The target is a CENP-V/GFA domain-containing protein from Hypocreales.

Target sequence: MTTTSSEKLCTYRGNCHCGRYVYEAELPEIKSLYDCNCSICTKKGYLGVFVGAADGAFRVIKGSDEDLSSYTFGPKNWLHKFCSTCGTPVLGEFPDGPPDKKRVLNVHSIQDFNTWDLERIPYKPPLSLHLSLSSVNHELMKTTSRFDGASLGDPYVPHKYKGPLPPEVEGKKIYTGTCHCGKLGLAVSTKPLDETYEGNVIECNCSICERNAYIWLYPEKGSVILSGNEADITRYKFGRCLTSKTFCKTCGTFMTNENEPELDQLPDTEENRTIKMWLANSHPINLRALDGVDFSRLKKPARIQTAKSVPPLYENP

Starting minibinder sequence: NSDDFFFDFNNPEDRERARRIAERFLKRMEDGGADTEEARKLVERLAKSPDPSEAREILMTILHMMI

However plausible, the structures and binding effects described here are computed predictions, not measurements.

## Candidate 1

Problem: How do the binder replacements F25W and L63W affect recognition of the target?

Solution: Predicted recognition suffers. Binder L63, in helix 3, rests against target T274 and W278, while binder F25, in helix 1, has no steady contact. Tryptophan may be too bulky, but the variant cannot be placed reliably. The starting design remains the current lead.

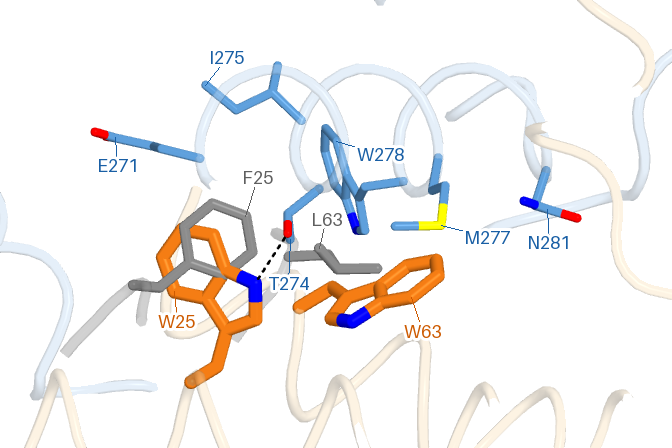
L63W and F25W near target T274, I275 and W278, with old side chains gray, new ones orange and target residues blue. Only one of the repeated predictions is pictured each time, with dashes for its possible hydrogen bonds; a bond that most other predictions lack is treated as absent in the text.

## Candidate 2

Problem: How does the I21R variant compare with the current lead in affinity?

Solution: It is predicted to fall short. Binder I21, in helix 1, lies against target E270 and T274. Arginine might seem a natural partner for that glutamate, yet no dependable binding position emerges. The site probably prefers a compact, nonpolar side chain, and isoleucine stays.

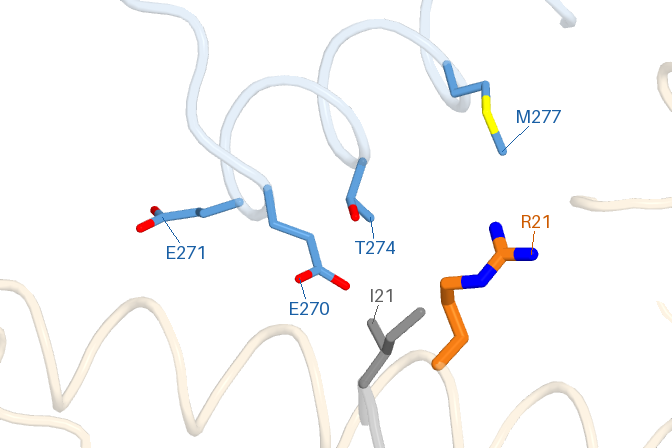
I21R beside target E270, E271 and T274.

## Candidate 3

Problem: Are S2E, R17Y, F25L and M65T together harmful or helpful to the complex?

Solution: Harmful, by prediction, so they are dropped. R17Y removes the charge behind a salt bridge to target E270, and M65T shortens a nonpolar side chain touching target I304 and V310. Binder S2 and F25 have no steady contacts to lose. The new arrangement is uncertain, as is the cause.

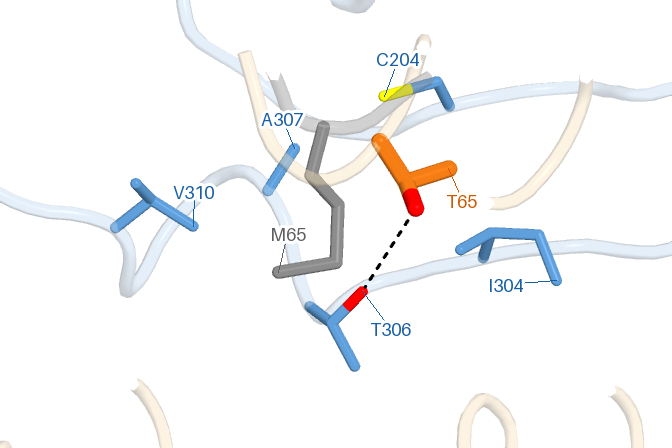
M65T with target I304, T306 and V310.

## Candidate 4

Problem: Is the variant with I21N, R24Y, E57F and L63F predicted to be the better binder?

Solution: No, predicted worse, and the current lead holds. Tyrosine cannot preserve binder R24's salt bridge to target E270. Binder position 21 turns polar, 63 grows beside target W278, and 57 turns aromatic near target N200. Any could matter, since the variant's placement is unresolved.

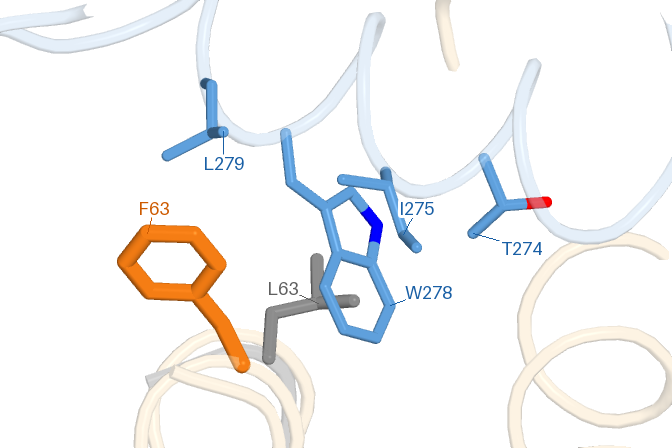
L63F among target T274, I275, W278 and L279.

## Candidate 5

Problem: Would E57Q be a step backward for this binder?

Solution: No, a predicted step forward. Binder E57, in helix 3, only grazes target N200, whereas glutamine settles against it. A neutral amide seems to suit that asparagine better than a carboxylate does. Binder R28 also gains a hydrogen bond to the target's P311 backbone. E57Q joins the current lead.

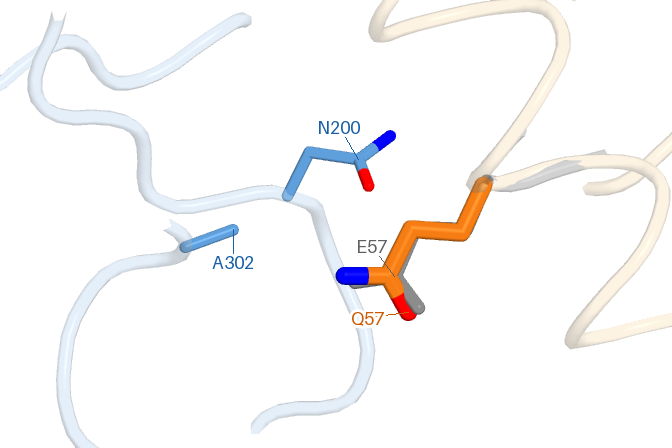
E57Q with target N200 and A302.

## Candidate 6

Problem: What do I21T, A34N, Q57K and H64M do to recognition of the target?

Solution: Predicted recognition suffers greatly, and none is kept. Binder H64, in helix 3, nestles among target I202, C204, W216 and I304 and hydrogen-bonds to target Y218. Methionine lacks its ring and polar nitrogens, a plausible cost. However, the other replacements also alter interface residues, and the resulting geometry is unreliable.

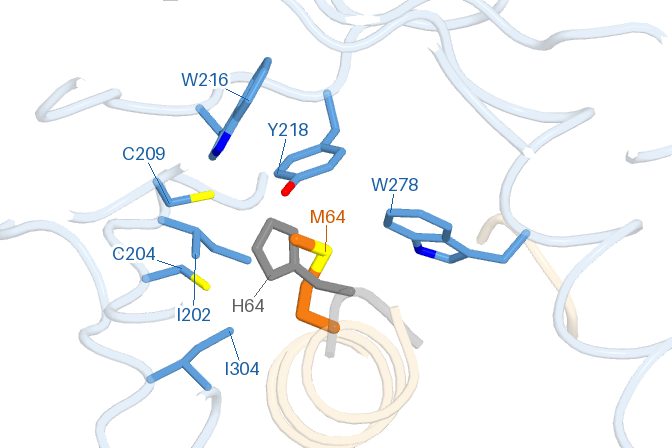
H64M amid target C204, W216, Y218 and I304.

## Candidate 7

Problem: How does the affinity of the F7Y variant compare with that of the current lead?

Solution: Its computed affinity falls short, so phenylalanine stays. Binder F7, in the N-terminal loop, touches target T274, while tyrosine meets target M277 instead. The binder shifts, and its R28 loses the hydrogen bond to target P311. The cost may lie in this repositioning.

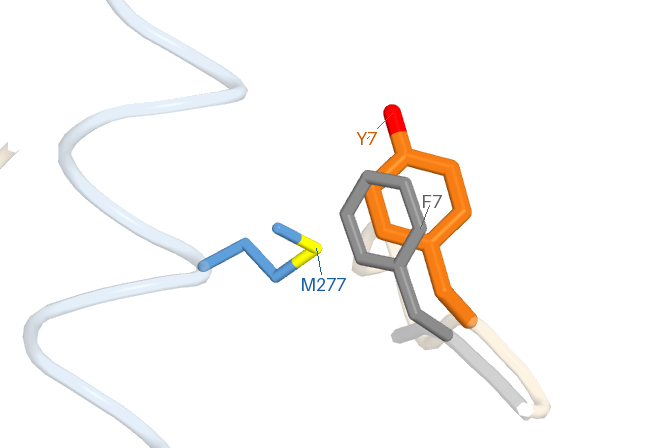
F7Y near target M277, with the old binder overlaid on the new pose.

## Candidate 8

Problem: Do D4W, A34R and L63K harm or help the complex?

Solution: They are predicted to harm it and are discarded. The binder moves, its K63 keeping contact with target W278 but losing T274. Binder W4 and R34 merely brush the target, and the contact of position 34 with target S309 disappears. Putting a charge in leucine's packing site may contribute.

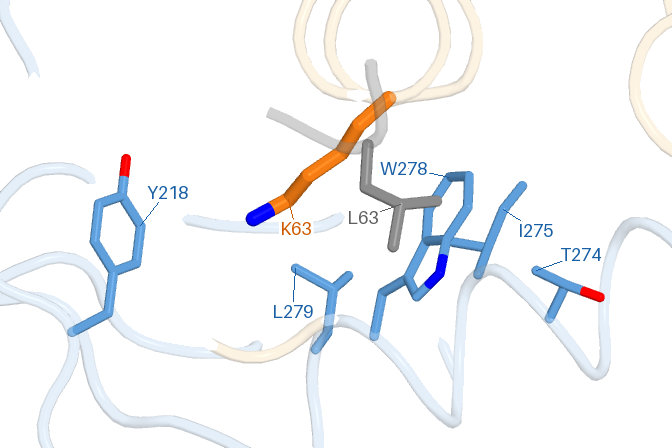
L63K with target Y218, T274 and W278.

## Candidate 9

Problem: Is the variant carrying F5M, F6L and M60E predicted to bind better?

Solution: Yes, far better. Binder M60, in helix 3, leans on target N200, Y218 and W278. Glutamate keeps the aromatic contacts and adds hydrogen bonds to N200 and W278, suggesting that this site rewards an acceptor. In the binder's loop, M5 loses target W278, while L6 touches target T274 as well as M277. All three enter the current lead, with their separate contributions unknown.

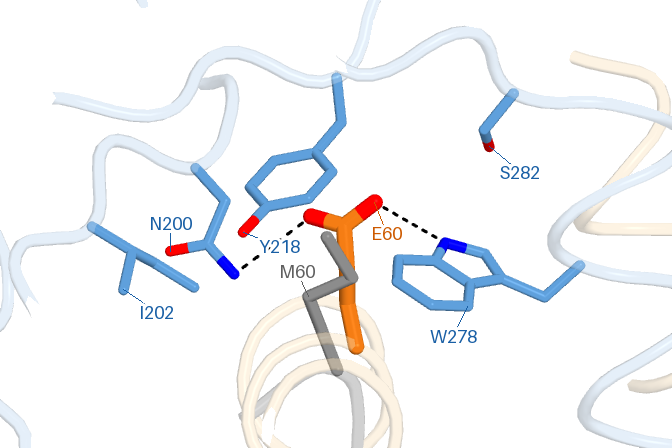
M60E among target N200, Y218 and W278.

## Candidate 10

Problem: Would D3S, F7Y and I67F set this binder back?

Solution: Yes, modelled binding worsens, and the current lead stands. Binder S3 loses contact with target N281, but binder Y7 hydrogen-bonds to target T274. The binder's terminal F67 adds target L242, T243 and I275 to its neighbours W278 and L279. These richer contacts do not explain the decline.

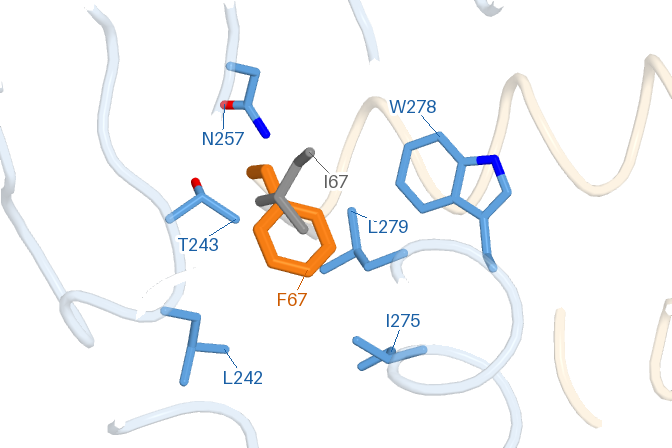
I67F with target L242, T243, I275, W278 and L279.

## Candidate 11

Problem: How does recognition respond to D3Y, M65Y and I67W?

Solution: It suffers badly in the prediction, so all are dropped. Binder W67 exchanges target W278 and L279 for L242 and I275. Binder Y65 still meets target I304, and binder Y3 only skims the surface. Elsewhere, binder F7 and Q57 lose target T274 and N200, respectively. The added bulk may disturb the wider fit.

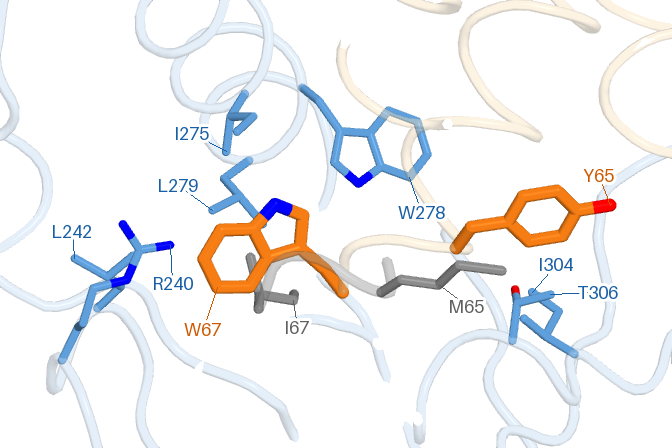
I67W and M65Y with target L242, I275, W278 and I304.

## Candidate 12

Problem: With I21N, F25R, E38H and Q57K, how does affinity compare with the current lead's?

Solution: It is predicted to fall far short, and nothing carries forward. Binder N21 and R25 gain hydrogen bonds to the backbone of target E270 and E271, respectively, while binder H38 and K57 keep their predecessors' contacts. The contacts leave the loss unexplained, though stripping water from polar groups in helix 1 may be costly.

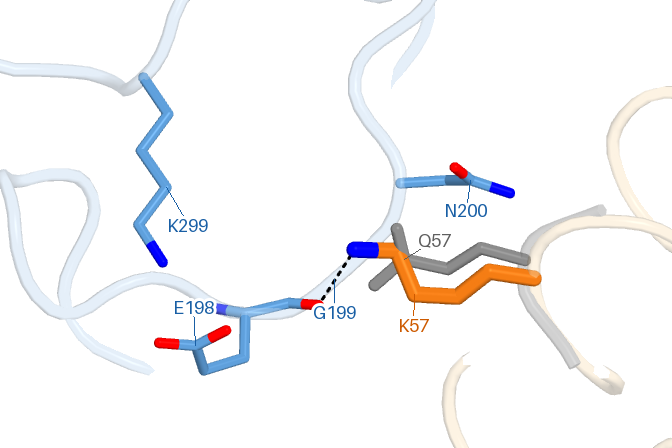
Q57K beside target E198, G199 and N200.

## Candidate 13

Problem: Is the pair F25M and E38T harmful or helpful?

Solution: Helpful, as computed, and both join the current lead. Binder F25 by now contacts target E271 and I275, and flexible methionine does the same, perhaps more comfortably. In helix 2, the shorter binder T38 largely withdraws from target Q305. Neither change clearly accounts for the gain.

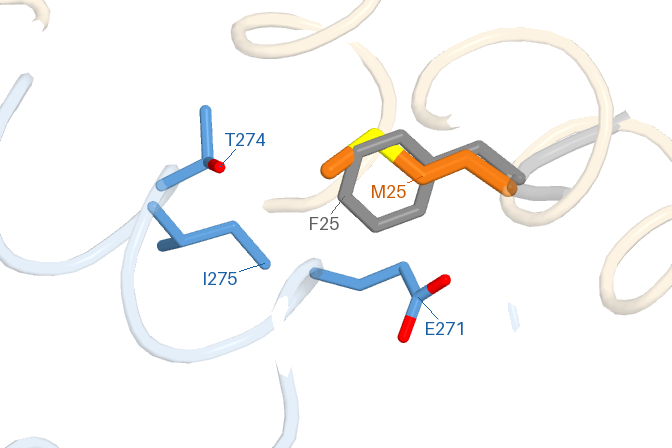
F25M with target E271, T274 and I275.

## Candidate 14

Problem: Are D4R, L6G, F7Y and I21V predicted to make a better binder?

Solution: Yes, predicted better, and this becomes the current lead. Binder D4 simply touches target N281. R4 reaches the target's acidic E220 and hydrogen-bonds to target S282 and the Y218 and P219 backbone, while its own backbone bonds to target W278 and N281. This network plausibly anchors the loop, although its effect is not isolated.

Binder G6 nearly releases target M277, binder V21 keeps target E270 and E271, and binder Y7 hydrogen-bonds to target T274. F7Y is unfavorable alone in candidate 7, so here it may either suit its new setting or be outweighed.

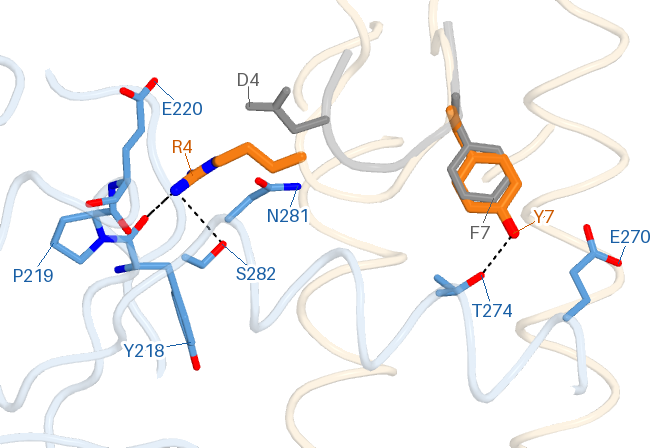
D4R and F7Y with target Y218, P219, E220, T274, N281 and S282.

## Candidate 15

Problem: Would K48Q with S53K be a step backward?

Solution: No, the prediction is more like standing still. Binder K53, in helix 3, forms a salt bridge with target E198, which serine hardly reaches. Binder position 48 has no steady contact either way. The bridge may gain little over interactions with water, and the current lead is unchanged.

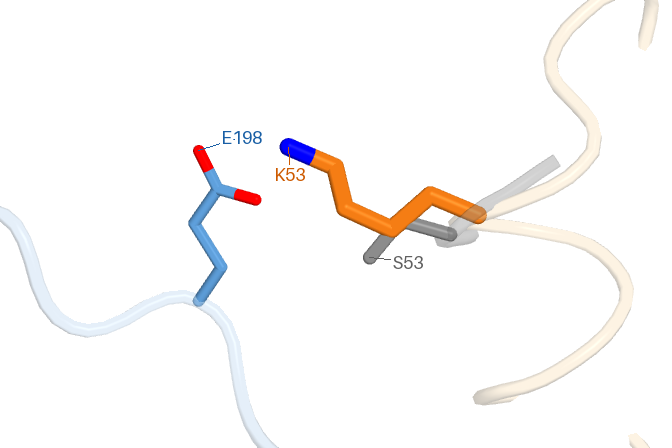
S53K beside target E198.

## Candidate 16

Problem: What effect do N1S and E30K have on recognition?

Solution: Predicted recognition looks essentially the same. Neither the binder's first residue nor its position 30, in helix 1, steadily engages the target before or after, which probably explains the indifference. Neither replacement is kept.

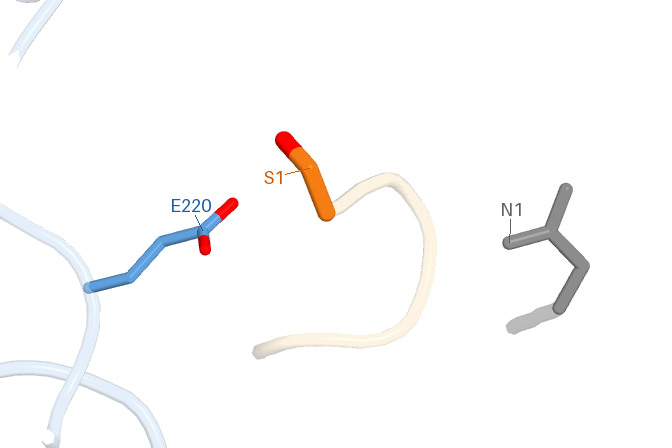
N1S near target E220, with the old binder overlaid on the new pose.

## What the target wants

The overall best is candidate 14, predicted to bind far better than the starting design. It carries D4R, F5M, L6G (originally F6), F7Y, I21V, F25M, E38T, E57Q and M60E.

Final sequence: NSDRMGYDFNNPEDRERARRVAERMLKRMEDGGADTETARKLVERLAKSPDPSEARQILETILHMMI

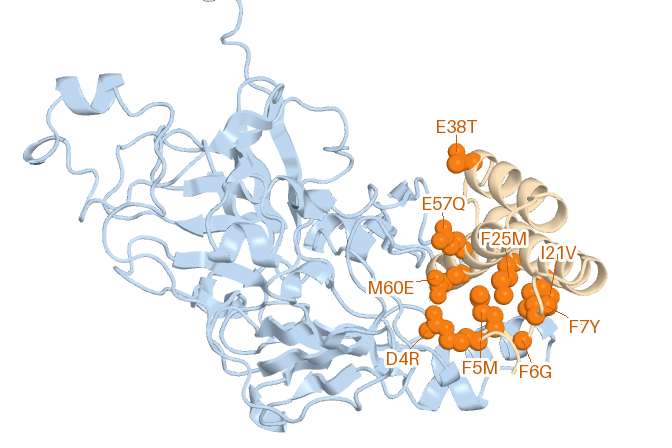
The final complex, with the target pale blue, the binder pale orange and side chains that differ from the start as orange spheres.

The predictions favor a helix 3 that combines hydrogen bonding with moderately sized nonpolar side chains. Binder Q57, E60 and T61 bond to target N200, with E60 also bonding to target W278 and binder H64 to target Y218. Binder L63, M65, M66 and I67 cover target I275, W278, L279, I304 and V310.

In helix 1, the favored design keeps binder R17 and R24 opposite the target's acidic E270 and E271, with a compact nonpolar residue at 21 and methionine at 25. In the binder's loop, R4 supplies a hydrogen-bond network, M5 now rests on target W278, and Y7 bonds to target T274.

The predictions discourage polar or charged residues at binder position 21, aromatics at 63 or 67, lysine at 63, and replacing H64. Most of this evidence comes from combined replacements, so it applies less surely to any single position. Extra contacts alone do not guarantee better predicted binding.